# Side-chain replacements in a minibinder against a phospholipase D-like protein

Target, a phospholipase D-like protein from Burkholderiaceae: MQSRRIFKSATASQHEVRELFQFVFLGELLNPGSATWLVSPWISDVPILDNRSGAFNLVEPDWGSREITISEMLLSLMRRGQPVSIATRSLDHNKRFLSTMREKARNSGVNSKLWINDGADALHTKGLLTDRALLSGSMNFTYGGFELNDEVISFDVDLQQIAEARLNFDKYRTG

Starting binder, 69 residues: MSKKEKLEKEAEELLKQLKEVNEFILKEYGGLDVDSAENEIENFDEFLKEWRELLKKYKEAVKELKKEK

Predicted structure:
């Protein structure tokens, strides 16, 4: 079974975790699969990719010269036709990110690609899932999770693990 | 071919290589049933390292391209 486990802290492996997120997101942008799931009890619009130099304008011309956040990555996937599903708890913290996602999707005409469950209050699972990869573990997709907290992150590319995660995440779409 | 045009072509070729290496890593290690976890982990890490080096080369190519106006 193919997986990689990363133990990160504020001082160790932050770069490696961010790199894996960049790898998964850039892979989906360059060759979109059928769907992307983002599941986290807590979520913020955290920067993932540094485009301040414009290095990634060939990937997405509309990003502009700035740091590219989770919401911009997901928007670019939806603009390429990929459905995006998000599940979070009903926390005031999450409202800003979810409002941003809804506004961006509507303004780009891709709101039919966006599905949100913001009432998954028993949710403890954290994961970014595509057809080809799963990033999961203890880390919420927040600034604290990426930058500060001690976390364990698993990177899985095994198709059976991905299929099992997909079945689990799909229950959030039905309630 | 102008210097700017050569740099543009280099950047586009590196981006294509980034896509191809990404697809290879995900397909090779996502769909295979393997018996040796240690060997597969080492190979996976080496391919991620290659992808990282390609990304660095791509960023440098774009940086050089911007100097050409």
């Amino acid at each position: 079974m193919q997986s990689r486990r990363i133990f990160k802290s504020a001082t160790a492996s932050q770069h490696e975790v961010r790199e894996l997120f960049q790898f998964v997101f850039l892979g989906e942008l360059l060759n979109p699969g059928s769907a992307t799931w983002l599941v986290s009890p807590w979520i913020s619009d955290v920067p993932i990719l540094d485009n301040r130099s414009g290095a990634f304008n060939l990937v997405e011309p509309d990003w502009g010269s700035r740091e590219i956040t989770i919401s911009e990555m997901l928007l670019s996937l939806m603009r390429r036709g990929q459905p995006v599903s998000i599940a979070t708890r009903s926390l005031d913290h999450n409202k800003r990110f979810l409002s941003t996602m809804r506004e961006k999707a509507r303004n780009s005409g891709v709101n039919s690609k966006l599905w949100i469950n913001d009432g998954a209050d028993a949710l403890h699972t954290k994961g970014l899932l595509t057809d080809r990869a799963l990033l999961s573990g203890s880390m919420n997709f927040t600034y604290g999770g990426f930058e500060l907290n001690d976390e364990v992150i698993s990177f899985d590319v095994d198709l059976q693990q991905i299929a099992e995660a997909r079945l689990n995440f799909d229950k959030y779409r039905t309630g | 071919m102008s210097k700017k045009e050569k740099l543009e072509k280099e950047a586009e070729e590196l981006l294509k290589q980034l896509k191809e290496v990404n697809e290879f890593i995900l397909k090779e290690y996502g769909g295979l049933d393997v018996d040796s976890a240690e060997n597969e982990i080492e190979n996976f890490d080496e391919f991620l390292k290659e992808w990282r080096e390609l990304l660095k080369k791509y960023k440098e190519a774009v940086k050089e391209l911007k100097k050409e106006k």

The binder lays two helices across a target helix bearing Glu19, Phe23 and Leu30. On one side lie the target's Arg4, Arg132, Phe155 and Val157, and on the other its Ser53 to Phe56 loop. All structures and binding effects here come from computation, not measurement. Each candidate is compared with the baseline, the best design so far, and every replacement is in the binder.

## 1. Leu15Ile and Arg52Lys

Leu15, in helix 1, touches the target's Leu30, Leu58 and Val59. Arg52, in helix 2, lies along target Glu19 and forms a salt bridge with it. With these replacements, affinity is expected to stay put, so the baseline stands.

Ile15 reaches only Val59, while Lys52 keeps the salt bridge. Preserving hydrophobicity and charge seems sufficient here.

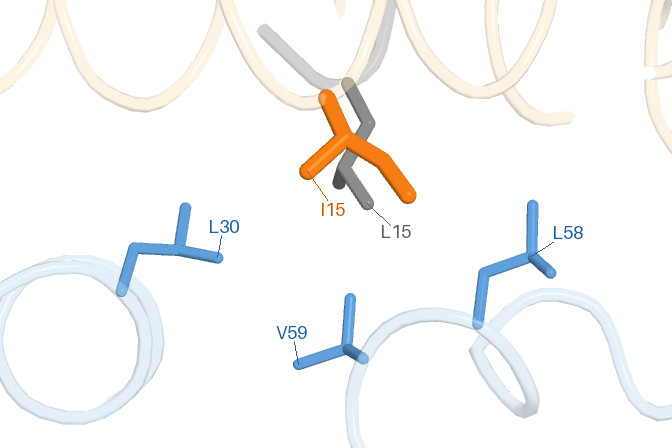
Leu15Ile beside target Leu30, Leu58 and Val59, with the old side chain gray, the new one orange and target residues blue. Here and below, any dashes link polar atoms that lie close in one sampled model; some don't hold up in repeat predictions, and the text doesn't count them.

## 2. Tyr58Arg

Tyr58, in helix 2, rests against the target's Ala55 and Phe56 and hydrogen-bonds to the Ala55 backbone. With arginine here, the binder is predicted to bind less avidly, and the replacement is dropped.

The model cannot place this candidate reliably, so its contacts are unknown. A flexible, charged chain plausibly suits this nonpolar patch less than a ring does.

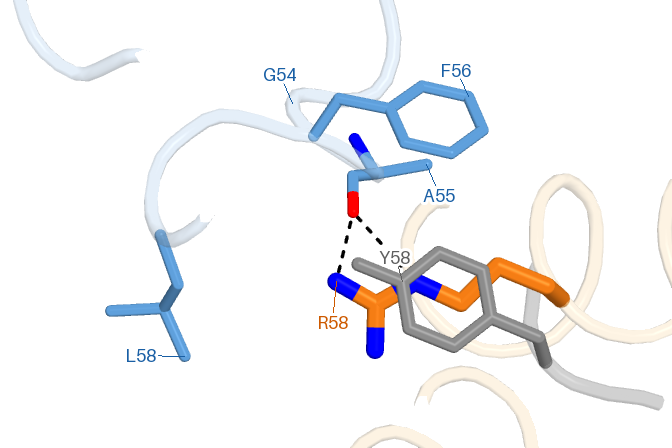
Tyr58Arg with target Gly54, Ala55, Phe56 and Leu58.

## 3. Leu48Met

Leu48, in helix 2, touches target Phe23. The thing to know about Leu48Met is that it is predicted to strengthen the interaction greatly. This candidate becomes the baseline.

Met48 keeps Phe23 and also reaches target Glu19. Its longer, unbranched side chain probably fits more closely along the target helix while remaining hydrophobic.

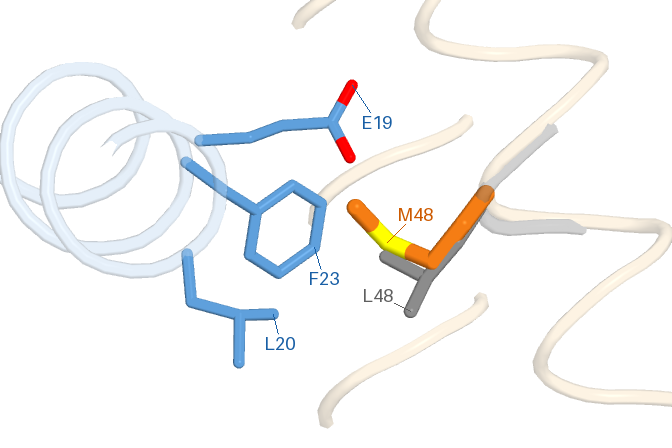
Leu48Met with target Glu19, Leu20 and Phe23.

## 4. Glu23Leu

Glu23, in helix 1, contacts and hydrogen-bonds to target Asn31. As modelled, Glu23Leu leaves the binder binding just as tightly. The baseline keeps glutamate.

Leu23 gives up the hydrogen bond but touches both Asn31 and Arg132 of the target. The added packing may offset the lost polar contact.

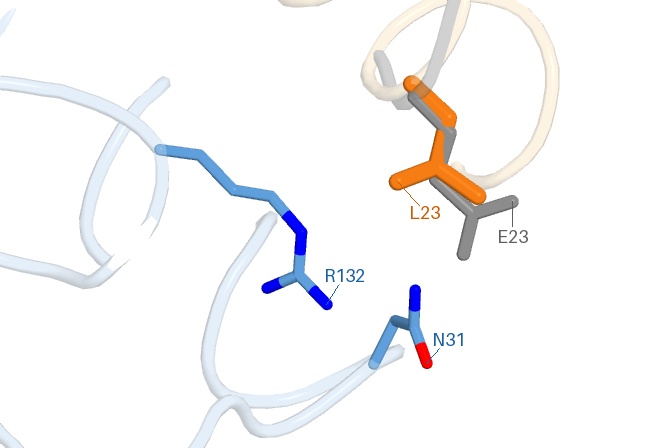
Glu23Leu with target Asn31 and Arg132.

## 5. Asn22Asp and Tyr58Ile

Asn22, in helix 1, sits against target Phe23 and hydrogen-bonds to its backbone. Tyr58 bonds to the target's Ala55 backbone and touches Ala55, Phe56 and Leu58. With both replaced, predicted affinity falls sharply, and neither change is kept.

No dependable bound arrangement emerges. Neither new side chain can normally donate a hydrogen bond as its predecessor could, but their shares of the loss cannot be separated.

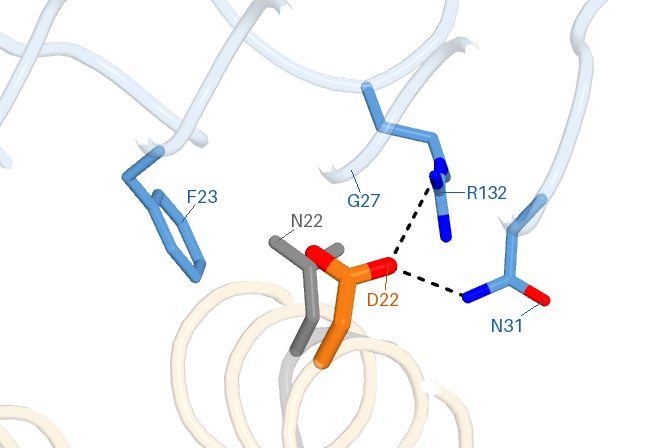
Asn22Asp with target Phe23, Gly27, Asn31 and Arg132.

## 6. Asn22Asp and Lys66Arg

Asn22 starts from the same bond to the target's Phe23 backbone, while Lys66, at the end of helix 2, bonds to the backbone of target Ser53. With this pair, the binder is expected to bind far less avidly. The baseline is unchanged.

Arg66 preserves its bond. Asp22 leaves Phe23 for a hydrogen bond to target Asn31 and a salt bridge with target Arg132, and binder Glu23 loses its own bond to Asn31. Aspartate, common to this candidate and the previous one, is the likelier cause, though it is not isolated. A new salt bridge need not repay the contacts it displaces.

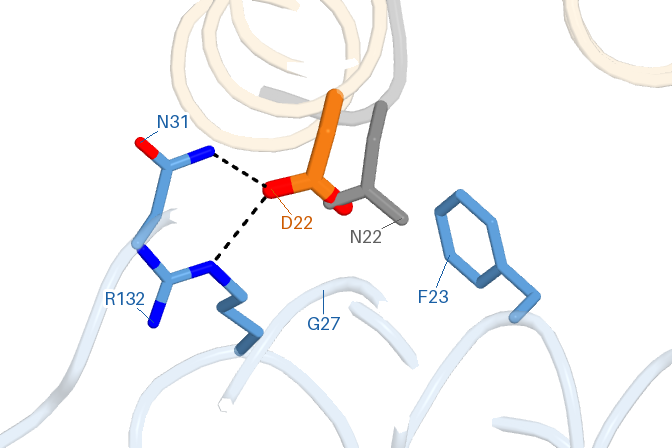
Asn22Asp with target Phe23, Gly27, Asn31 and Arg132.

## 7. Glu40Trp and Phe44Tyr

In helix 2, Glu40 hydrogen-bonds to target Gln2, and Phe44 touches target Arg4 and Phe155. These replacements are predicted to leave the interaction much as it is, and are not retained.

Trp40 spreads over the target's Gln2, Ser3 and Arg4 but loses the bond, while Tyr44 keeps the same partners. Covering more of this polar terminus apparently brings no net return.

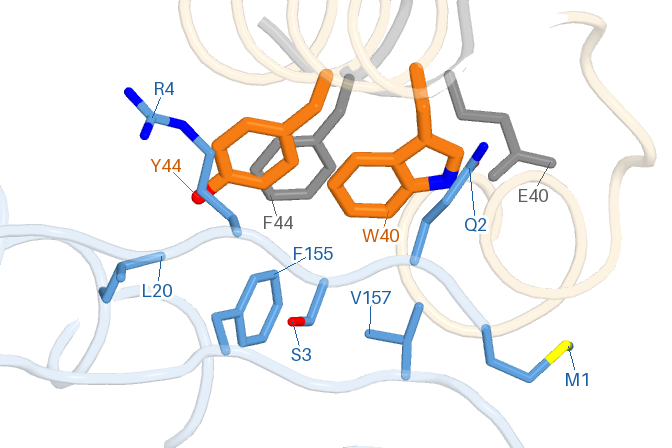
Glu40Trp and Phe44Tyr with target Gln2, Ser3, Arg4, Phe155 and neighbors.

## 8. Phe44Tyr and Lys59Arg

Phe44 meets target Arg4 and Phe155, and Lys59, farther along helix 2, leans on target Phe56. As computed, this pair leaves the binder holding on just as tightly. The baseline stands.

Both positions keep their partners, and Arg59 adds a hydrogen bond to the backbone of target Asp50. Binder Leu26 and Trp51 also gain contacts. The contacts do not explain why these additions bring no benefit.

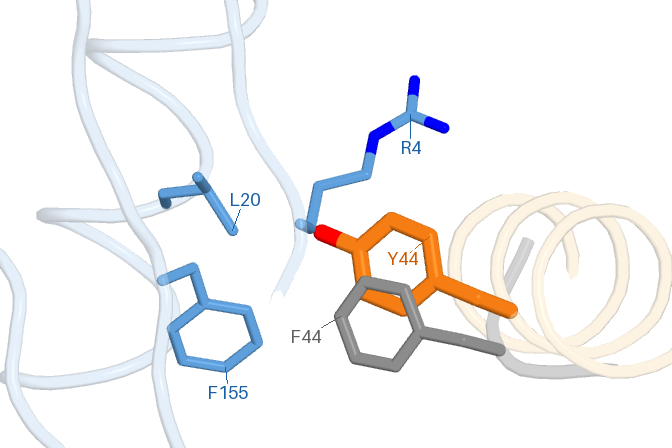
Phe44Tyr with target Arg4, Leu20 and Phe155.

## 9. Tyr29Glu

Tyr29, in helix 1, hydrogen-bonds to target Gln2 through its own backbone. In the event of Tyr29Glu, affinity is expected to hold steady. Tyrosine stays.

Glu29 only grazes the target's Gln2 and Val157, suggesting that the ring contributes little in this baseline.

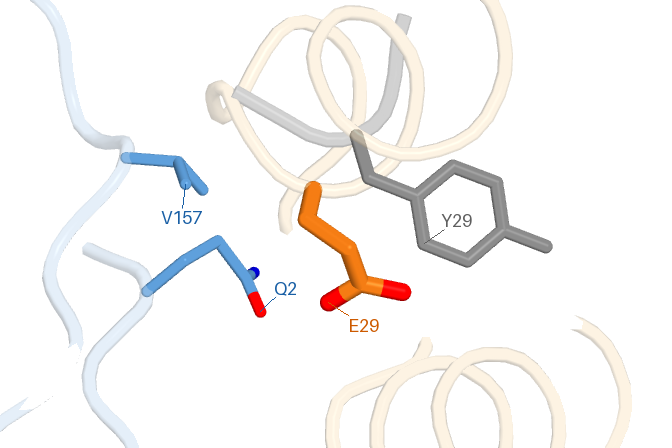
Tyr29Glu with target Gln2 and Val157.

## 10. Asn22Gly and Glu23Lys

Asn22 touches and bonds to target Phe23, and Glu23 does the same with target Asn31. With these replacements, the binder is predicted to bind less avidly, so both are discarded.

Gly22 hardly reaches Phe23, and Lys23 touches Asn31 without bonding. The lost hydrogen bonds, glycine's poor helix propensity or a positive charge near target Arg132 could each contribute.

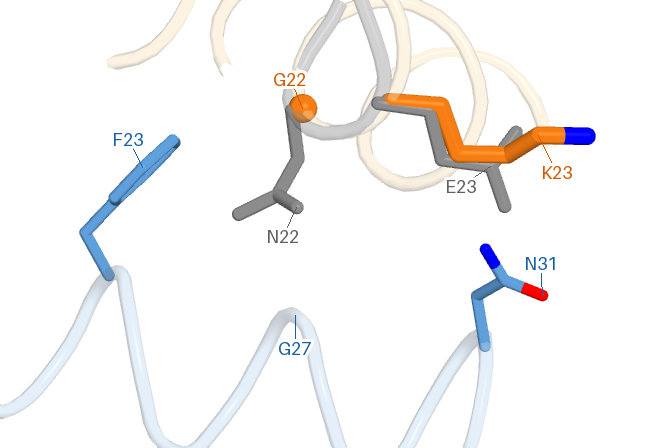
Asn22Gly and Glu23Lys with target Phe23, Gly27 and Asn31.

## 11. Lys19Gly and Asn22Tyr

Lys19, in helix 1, touches target Leu30 and Asn31, while Asn22 has its contact and backbone bond with target Phe23. Together, these replacements are predicted to strengthen the interaction. Both join Met48 in the baseline.

Tyr22 extends across the target's Phe23, Val24, Gly27, Glu28 and Arg132 and hydrogen-bonds to Glu28. Gly19 bonds to target Asn31 through its backbone. The ring probably fills space left open by Gly27, and removing lysine may let the helix settle closer, but neither replacement is tested alone.

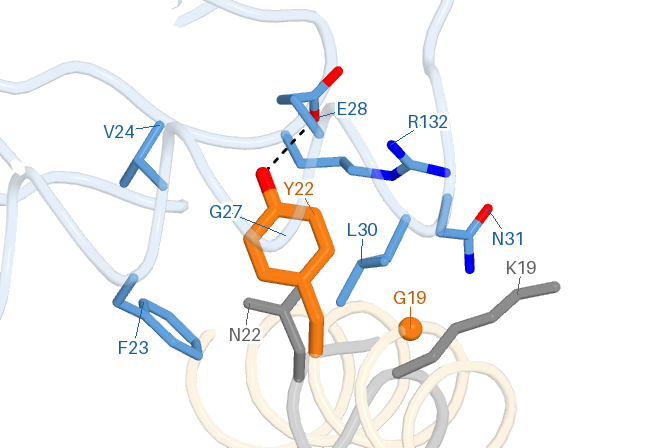
Lys19Gly and Asn22Tyr with target Phe23, Gly27, Glu28, Asn31, Arg132 and neighbors.

## 12. Tyr22His and Tyr29Ala

Tyr22 spans the target surface from Phe23 to Arg132 and bonds to Glu28. Tyr29 now touches target Gln2, Phe155 and Val157 and bonds to the Ser3 backbone. As modelled, replacing both leaves the binder binding far less tightly. The tyrosines stay.

His22 bonds to the target's Phe23 backbone and still touches Phe23 and Gly27, but loses Val24, Glu28 and Arg132. Ala29 keeps only Val157. The earlier tolerance of Glu29 points toward position 22 as the cause, although Tyr29 is more engaged in this baseline and may matter too.

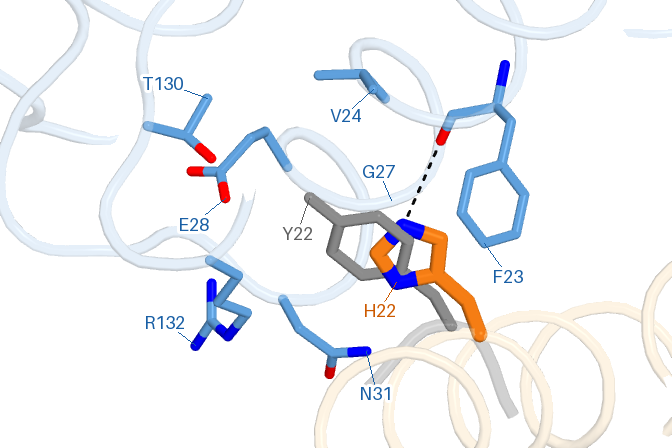
Tyr22His with target Phe23, Val24, Gly27, Glu28, Arg132 and neighbors.

## 13. Glu23Leu and Leu26Ile

Glu23 hydrogen-bonds to target Asn31, and binder Leu26, a turn along helix 1, touches target Phe23, Arg132 and Phe155. With this pair, affinity is predicted to increase. Both replacements enter the baseline.

Leu23 lies against target Asn31 and Arg132, while Ile26 shifts to target Val157. Since Leu23 alone makes no predicted difference in an earlier baseline, the gain may come from Ile26, from the pairing, or from the new setting beside Tyr22. Fit seems to matter more than the number of partners.

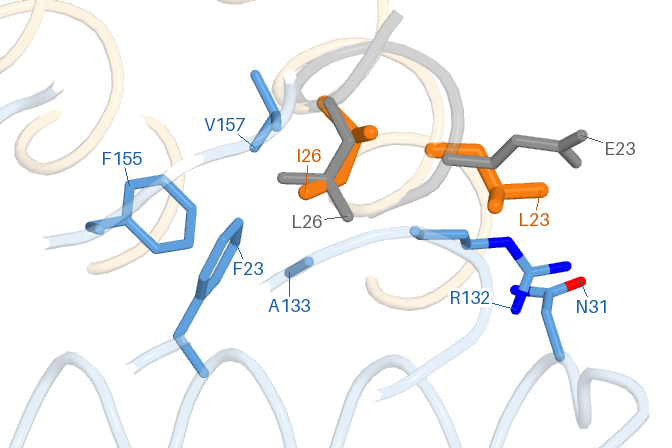
Glu23Leu and Leu26Ile with target Phe23, Asn31, Arg132, Phe155, Val157 and Ala133.

## 14. Lys59Glu

Lys59 rests against target Phe56. With Lys59Glu, the binder is predicted to bind just as before, and lysine is retained.

Glu59 still touches Phe56. The contact probably uses the side chain's hydrocarbon stem, making the charge at its tip unimportant.

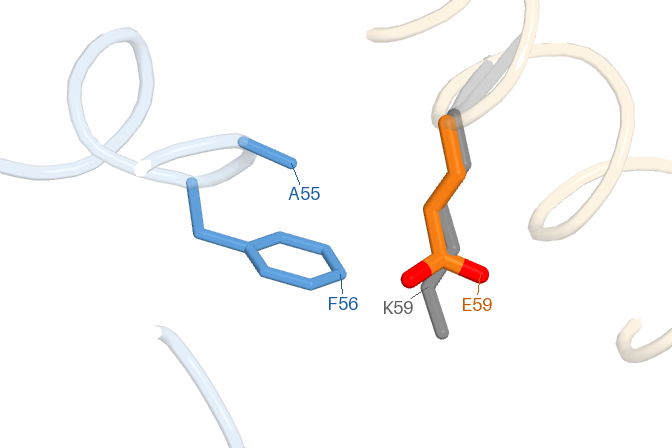
Lys59Glu with target Ala55 and Phe56.

## 15. Phe44Leu

Phe44 now contacts target Arg4, Leu20 and Phe155. The thing to know about Phe44Leu is that it is expected to leave the interaction alone. The baseline keeps phenylalanine.

Leu44 holds Arg4 and Phe155, while binder Met48 takes up the contact with Leu20. Together with the tyrosine candidates, this suggests that hydrophobic bulk suffices and a ring is optional.

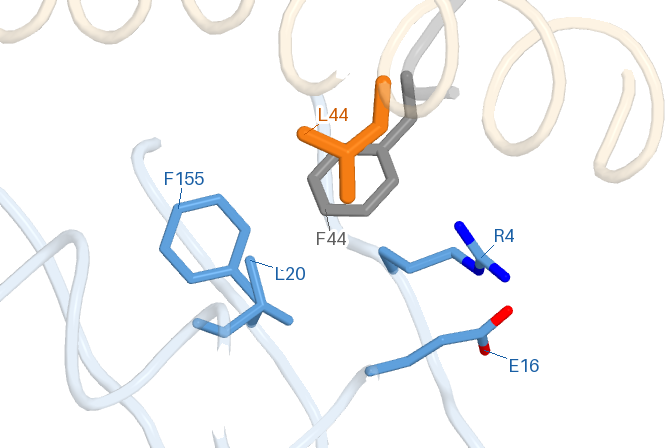
Phe44Leu with target Arg4, Glu16, Leu20 and Phe155.

## 16. Lys56Gln and Lys59Glu

Lys56, in helix 2, makes no lasting contact with the target, and Lys59 touches target Phe56. As computed, these replacements leave the binder binding just as tightly. Neither is adopted.

Gln56 likewise stays clear of the target, and Glu59 again meets Phe56. Positive charge appears dispensable along this stretch.

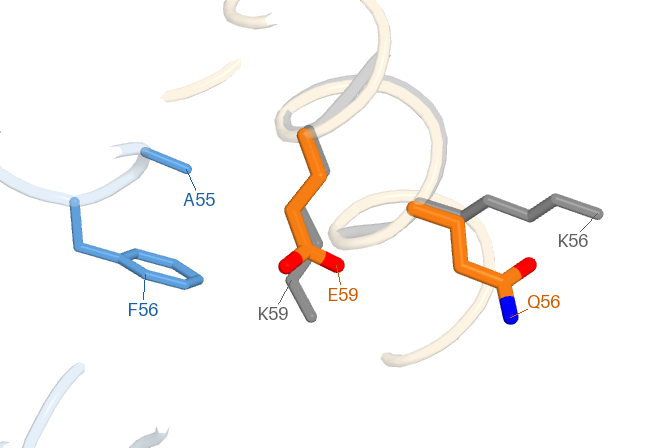
Lys56Gln and Lys59Glu with target Ala55 and Phe56.

## The final design and what the target favors

The best design is candidate 13, carrying Lys19Gly, Asn22Tyr, Glu23Leu, Leu26Ile and Leu48Met. Its interface is modelled with confidence, and it is predicted to bind far more strongly than the starting binder.

Final binder: MSKKEKLEKEAEELLKQLGEVYLFIIKEYGGLDVDSAENEIENFDEFMKEWRELLKKYKEAVKELKKEK

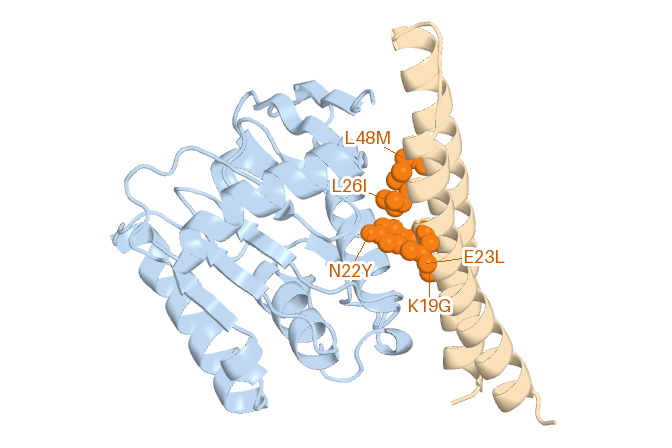
The final complex, with the target pale blue, the binder pale orange and side chains that differ from the start as orange spheres.

The predictions favor close hydrophobic packing around target Phe23, supplied by binder Tyr22, Ile25, Met48 and Trp51. Methionine at 48 is the clearest single gain. At 22 they favor a long aromatic side chain that can bond to target Glu28, accompanied by glycine at 19. Leucine at 23 and isoleucine at 26 are favored as a pair, covering target Asn31, Arg132 and Val157.

Toward the edges, the predictions support keeping Tyr58 against the target's Ala55 and Phe56. The favored designs also have hydrophobic side chains at 15 and 44 and a positive one at 52, facing target Glu19, though the exact residues appear flexible. Positions 40, 56 and 59 tolerate the changes tried.

The predictions argue against arginine at 58 and, less directly, against isoleucine there and aspartate, glycine or histidine at 22, each seen only alongside another replacement. They give no reason to trade packing at the center of this site for an extra polar contact.